Target, an oxidative damage protection protein from Acidobacteriota: MNGATVACARCGRSGAPALAKAPVPGPLGVEIRARVCSECWAEWRSVEVMAINELRLNFMDPSAQDILAAEMRRFLGLDGAPGTEPEKNPDPR

Starting antibody Fv: VH: QVQLVQSGAEVKKPGASVKVSCKASGYTFTDHALHWVRQAPGQGLEWVGWIITKKGTGFYAQKFRGRVTMTRDTSISTAYMELSRLRSDDTAVYYCARAGDGPDNAGFAYWGRGTLVTVSS VL: QAVLTQPPSVSGAPGQRVTISCTGSSSNIGAGNDVHWYQQLPGTAPKLLIYGNNKRPSGVPDRFSGSKSGTSASLAITGLQAEDEADYYCQSLDVKYADAVFGGGTQLTVL

The site was mostly helical, with hydrophobic target residues (Trp44, Val47, Met50, Ile67, Phe75) set among charged ones (Glu54, Glu71, Arg74) and Arg56 on a loop. Binder residues are labelled VH or VL, and numbering is sequential along each chain. All structures and binding effects here were computed, and none was measured. Each step was compared with the working design, meaning the best variant up to that point.

## Step 1: VH 102

The predicted affinity class for VH p.Gly102His, in CDR-H3, was compromised. The glycine had made a backbone hydrogen bond to target Arg56, and the variant could not be placed reliably on the target. Glycine allows backbone angles that other residues resist, so histidine may have distorted the loop.

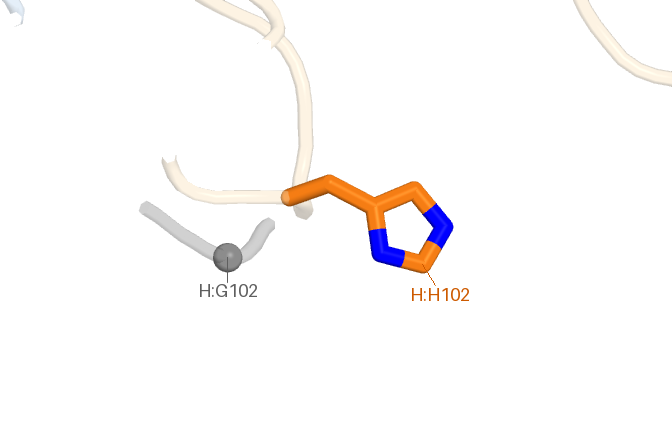
VH p.Gly102His, with the old residue in gray and the new in orange; target residues, blue in these close-ups, are too distant to appear here. In every panel, a dashed line is a polar contact in that particular model; the text goes by what most predictions agree on, which may be fewer bonds.

## Step 2: VH 55

Our model estimated that VH p.Lys55Glu, in CDR-H2, greatly diminished binding. The lysine had rested against target Val47 and Met50, whereas the mutant had no dependable binding mode. Glutamate has a shorter hydrocarbon stretch and the opposite charge, and either could have suited this patch poorly.

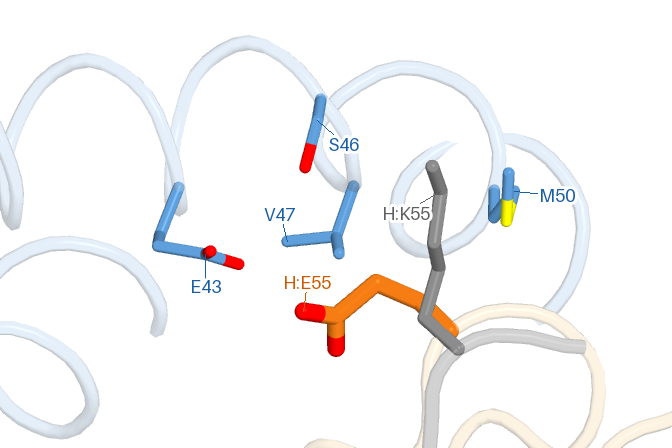
VH p.Lys55Glu overlaid on the earlier pose, with target Glu43, Ser46, Val47 and Met50.

## Step 3: VH 59

As a result of VH p.Phe59Tyr, predicted affinity decreased sharply. This CDR-H2 ring had nestled against target Trp44, Glu71 and Phe75, and the variant's placement was uncertain. Tyrosine adds only a hydroxyl, which suggested a snug, largely nonpolar spot with little tolerance for a polar tip.

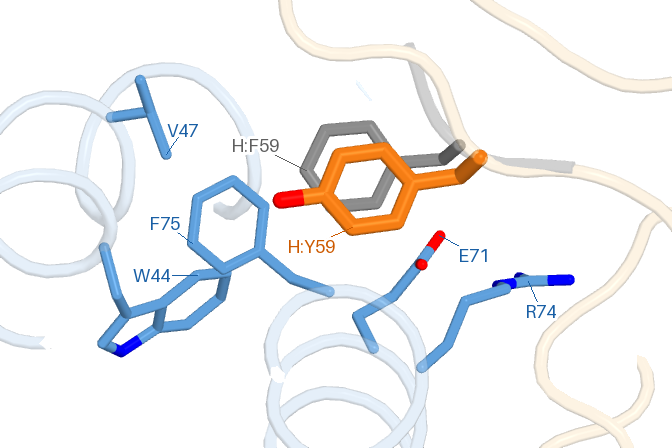
VH p.Phe59Tyr overlaid on the earlier pose, with target Trp44, Glu71 and Phe75.

## Step 4: VH 105

Per the predictions, VH p.Asn105Arg appeared to compromise binding severely. The CDR-H3 asparagine had formed a backbone hydrogen bond with target Arg56, and no convincing complex emerged for the mutant. A long, positive side chain beside another arginine could have caused both crowding and repulsion.

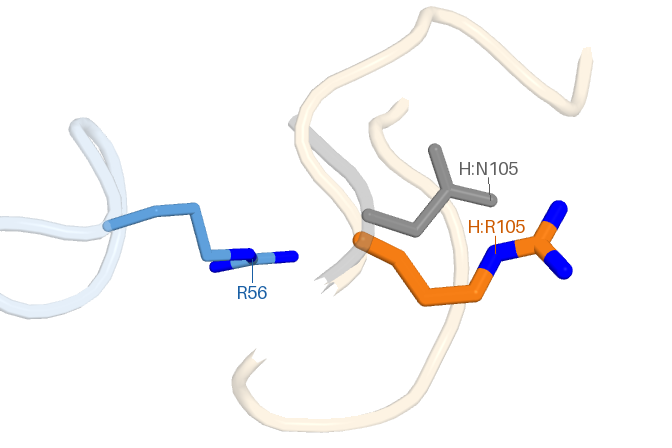
VH p.Asn105Arg beside target Arg56.

## Step 5: VH 50

For VH p.Trp50Ser, computed affinity was classed as heavily compromised. The CDR-H2 tryptophan had covered target Ala51, Glu54 and Glu71 while hydrogen bonding to Glu71. The serine variant gave no trustworthy contacts, but so small a residue probably could not fill that space or reach the carboxylate.

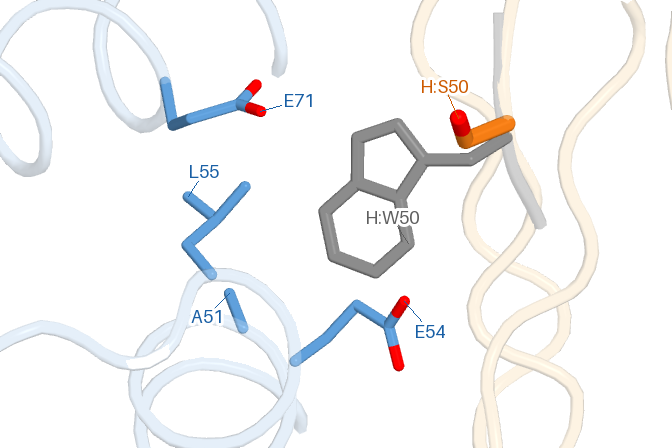
VH p.Trp50Ser overlaid on the earlier pose, with target Ala51, Glu54, Leu55 and Glu71.

## Step 6: VH 105

Our model estimated that VH p.Asn105Leu diminished binding. With the complex poorly defined, the fate of the backbone bond to target Arg56 was unclear. Neutral leucine also lost ground, though less than arginine, so charge could not be the whole explanation. The loop may have depended on asparagine's compact, polar shape.

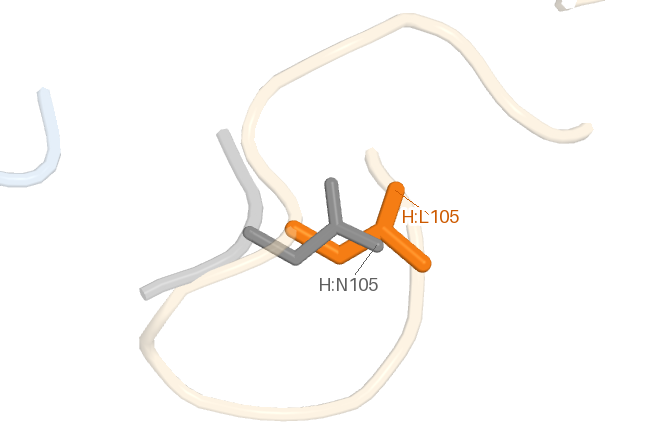
VH p.Asn105Leu, with no target residue near enough to draw.

## Step 7: VH 99

As a result of VH p.Ala99Arg, predicted affinity increased, and this became the working design. The CDR-H3 alanine had only grazed target Glu54 and Arg56. Arginine lay against both, formed a salt bridge with Glu54 and hydrogen bonded to that residue's backbone. Its reach and complementary charge apparently outweighed any repulsion from target Arg56.

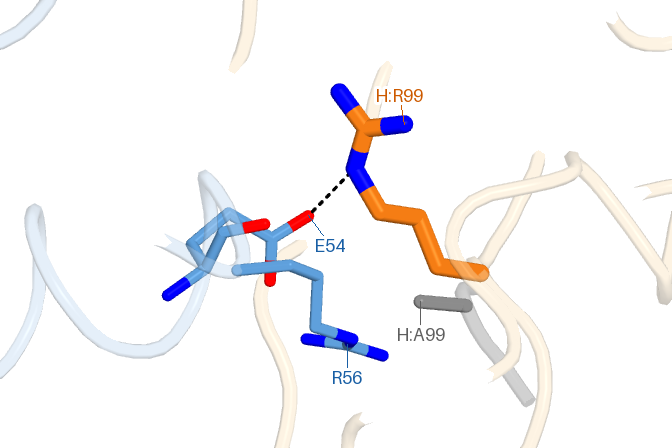
VH p.Ala99Arg with target Glu54 and Arg56.

## Step 8: VH 50

In the modelling, VH p.Trp50Gln appeared to weaken binding greatly. Tryptophan's contacts with target Ala51, Glu54 and Glu71 gave way to an uncertain arrangement. Glutamine can donate a hydrogen bond too, so I inferred that a donor was insufficient without a broad, rigid ring behind it.

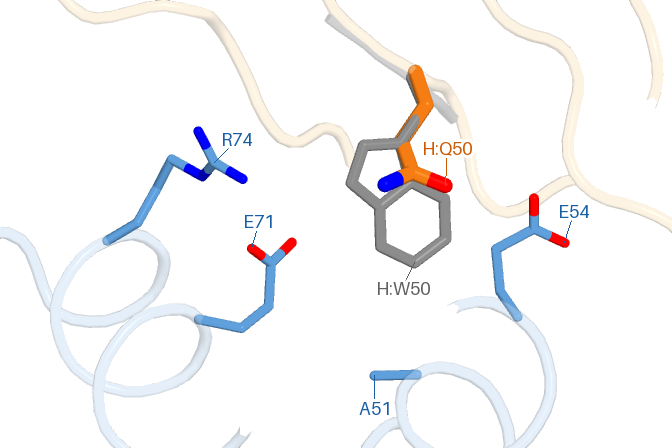
VH p.Trp50Gln overlaid on the earlier pose, with target Ala51, Glu54, Glu71 and Arg74.

## Step 9: VH 50

The predicted affinity class for VH p.Trp50Tyr was improved, and the mutation was carried forward. Tyrosine gave up target Ala51 but kept the packing against Glu54 and Glu71 and the hydrogen bond to Glu71.

Nearby, VH Ile52, Lys55 and Thr57 picked up target Ala51, Ser46 and Val47, respectively. VH Arg99 lost its packing against target Glu54, as did VL Ala98 against target Ala70. The smaller ring may have let CDR-H2 settle closer while still providing an aromatic face and a donor.

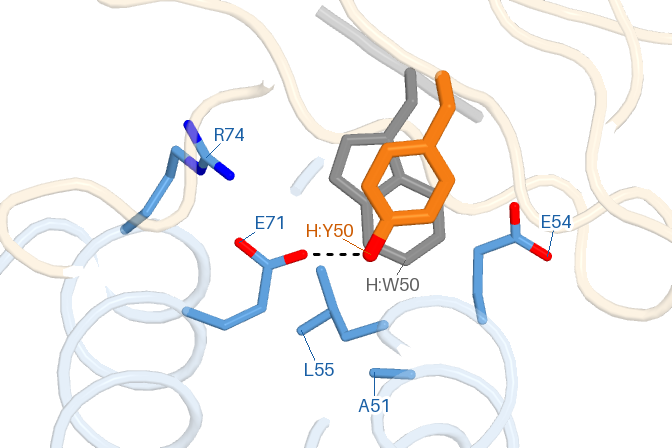
VH p.Trp50Tyr with target Ala51, Glu54, Leu55, Glu71 and Arg74.

## Step 10: VH 59

Our model estimated that VH p.Phe59His sharply diminished binding. Histidine kept contact with target Glu71 and added a hydrogen bond to it, but lost Trp44 and Phe75. The binder shifted, and packing was lost between VH Trp47 and target Arg74 and between VH Tyr50 and target Glu71. As in step 3, a more polar ring seemed a poor substitute for phenylalanine.

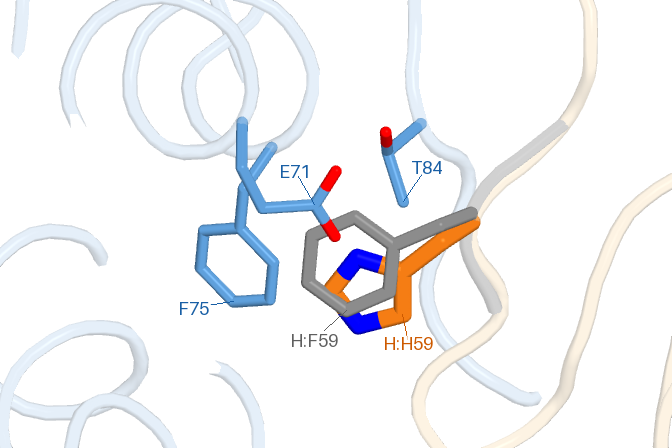
VH p.Phe59His, with the old binder overlaid on the new pose, near target Glu71, Phe75 and Thr84.

## Step 11: VH 58 and 100

With VH p.Gly58Thr + VH p.Gly100Leu, predicted affinity decreased. In CDR-H2, threonine brushed target Phe75 where glycine had made no lasting contact. In CDR-H3, leucine retained the backbone bond to target Arg56.

The pose moved, bringing VL Asp99 near the likewise negative target Glu71. VH Ile52 lost target Ala51, VH Lys55 lost target Ser46, and VL Tyr97 lost its backbone bond to target Arg74. Either mutation could have been responsible.

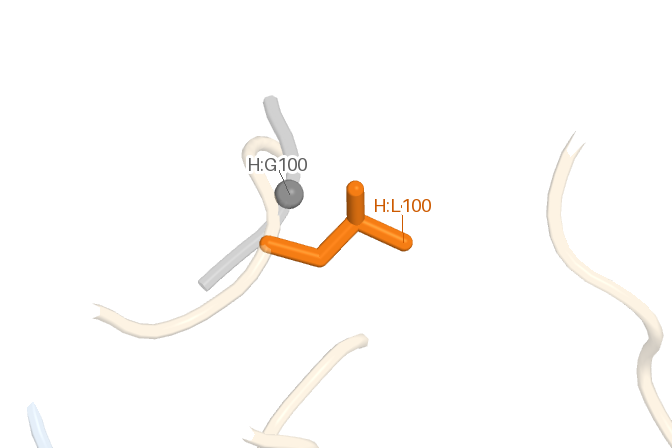
VH p.Gly100Leu, with no target residue within drawing distance.

## Step 12: VL 93

Per the predictions, VL p.Leu93Met appeared roughly neutral, and it was not kept. This CDR-L3 position traded target Ile67 for Leu55. VL Asp99 also reached target Leu55 but approached the negative Glu71, while VH Trp47 and VL Tyr97 lost contacts with target Arg74, and VH Ile52 with target Ala51. The new packing may have roughly offset those costs.

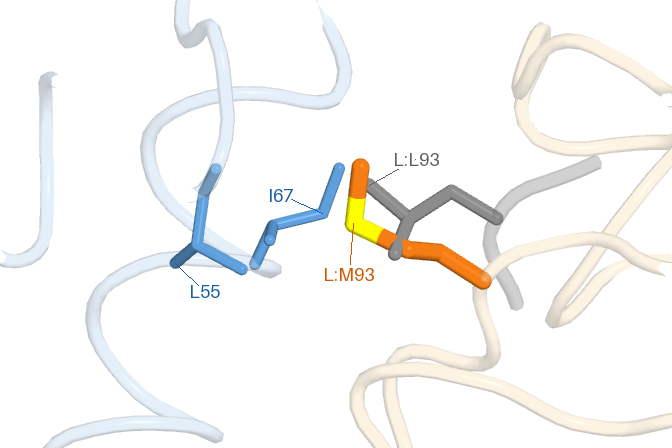
VL p.Leu93Met with target Leu55 and Ile67.

## Step 13: VL 98

For VL p.Ala98Glu, modelled affinity was classed as severely compromised. The CDR-L3 alanine had sat against target Glu71 and made a backbone hydrogen bond to Arg74, whereas glutamate merely skimmed Arg74. VH Trp47, Tyr50 and Ile52 each lost packing, and positive VH Arg65 came up against target Arg74. A larger, acidic residue was probably unwelcome beside target Glu71.

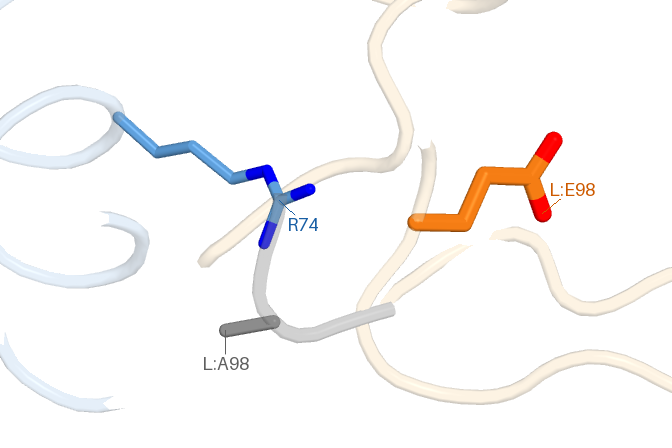
VL p.Ala98Glu, with the old binder overlaid on the new pose, near target Arg74.

## Step 14: VH 58

Our model estimated that VH p.Gly58Phe greatly diminished binding. Where glycine had lacked a steady partner, the ring met target Lys88, Asn89 and Pro90 in a shifted complex. VH Tyr50 and Arg99 gained contacts, but VH Trp47, Ile52 and Lys55 lost target Arg74, Ala51 and Ser46, respectively. Reaching the target's tail apparently did not repay disturbing the main site.

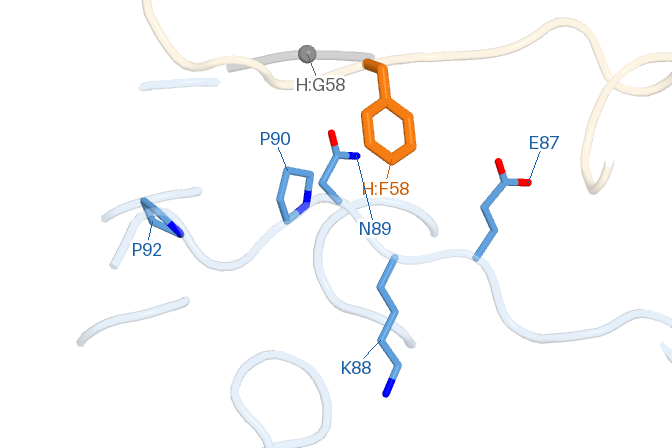
VH p.Gly58Phe with target Glu87, Lys88, Asn89, Pro90 and Pro92.

## Step 15: VH 34 and VL 95

As a result of VH p.Leu34Ile + VL p.Val95Ser, predicted affinity increased, and both entered the working design. VH 34, in CDR-H1, had no consistent target contact before or after. In CDR-L3, valine's packing against target Ile67 became glancing serine contacts with target Ser63, Asp66, Ile67 and Ala70. These contacts did not explain the gain, and neither mutation was tested alone.

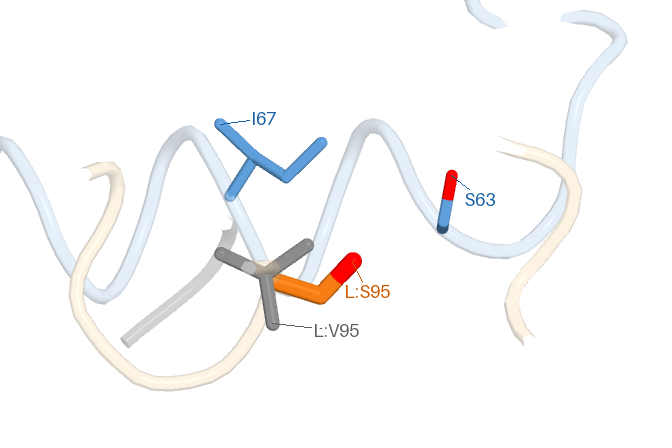
VL p.Val95Ser with target Ser63 and Ile67.

## Step 16: VH 50 and VL 98

In the modelling, VH p.Tyr50Lys + VL p.Ala98Tyr appeared to compromise binding severely. The original tyrosine had engaged target Glu54 and Glu71, and the alanine target Ala70, Glu71 and Arg74. The double mutant could not be positioned with confidence. Losing the VH ring and crowding the VL position were both plausible causes, but could not be separated.

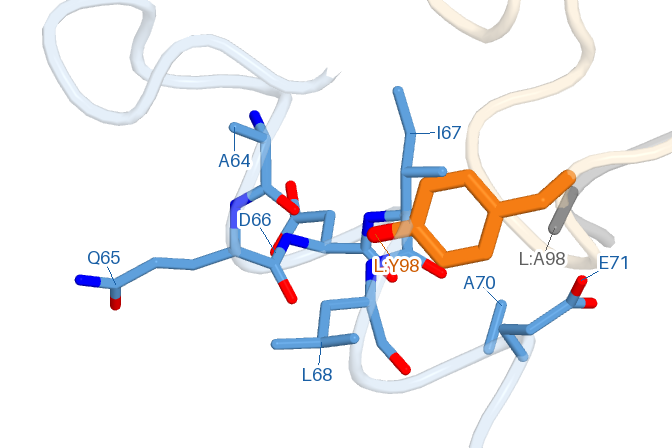
VL p.Ala98Tyr overlaid on the earlier pose, with target residues including Ile67, Ala70 and Glu71.

## Step 17: VH 52

The predicted affinity class for VH p.Ile52Met was essentially unaltered, so isoleucine stayed. Methionine preserved this CDR-H2 position's contacts with target Met50 and Ala51 and added Val47, while VH Lys55 lost target Ser46. Either hydrophobic side chain seemed adequate for this patch.

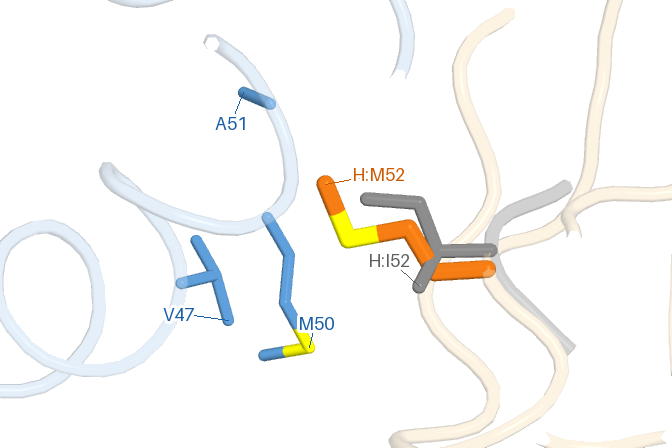
VH p.Ile52Met with target Val47, Met50 and Ala51.

## The best design and what it suggested

The top-ranked sequence was: VH: QVQLVQSGAEVKKPGASVKVSCKASGYTFTDHAIHWVRQAPGQGLEWVGYIITKKGTGFYAQKFRGRVTMTRDTSISTAYMELSRLRSDDTAVYYCARRGDGPDNAGFAYWGRGTLVTVSS VL: QAVLTQPPSVSGAPGQRVTISCTGSSSNIGAGNDVHWYQQLPGTAPKLLIYGNNKRPSGVPDRFSGSKSGTSASLAITGLQAEDEADYYCQSLDSKYADAVFGGGTQLTVL

It carried VH p.Leu34Ile + VH p.Trp50Tyr + VH p.Ala99Arg + VL p.Val95Ser. Its interface was confidently modelled, and its predicted binding was far better than that of the starting Fv.

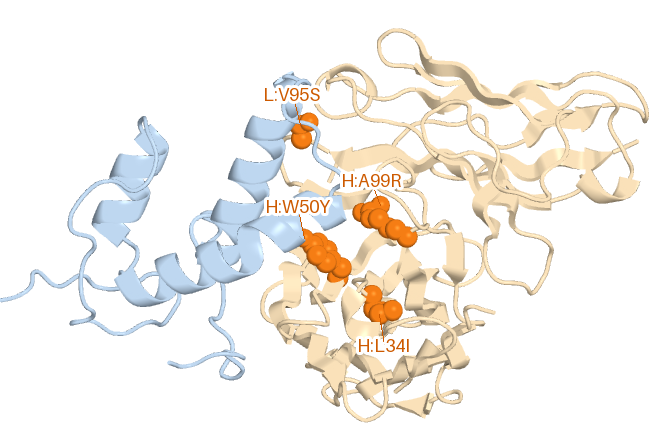
The final complex, with the target in pale blue, the binder in pale orange and side chains differing from the start as orange spheres.

The predictions favored arginine at VH 99 to pair with target Glu54, and an aromatic hydrogen bond donor at VH 50, preferably tyrosine, facing target Glu71. They favored phenylalanine at VH 59 against target Trp44 and Phe75, with lysine at VH 55 and a hydrophobic residue at VH 52 around target Met50. Backbone hydrogen bonds tied VH Gly100, Gly102 and Asn105 to target Arg56, and VH Tyr60, VL Tyr97 and VL Ala98 to target Arg74, which also formed a salt bridge with VL Asp99. Methionine was tolerated at VH 52 and VL 93 without benefit.

They disfavored nonaromatic residues at VH 50, more polar rings at VH 59, and glutamate at VH 55 or VL 98. Bulky replacements at VH 58, 102 or 105 also fared poorly, and new contacts did not pay off when they came with a shift in the binding pose.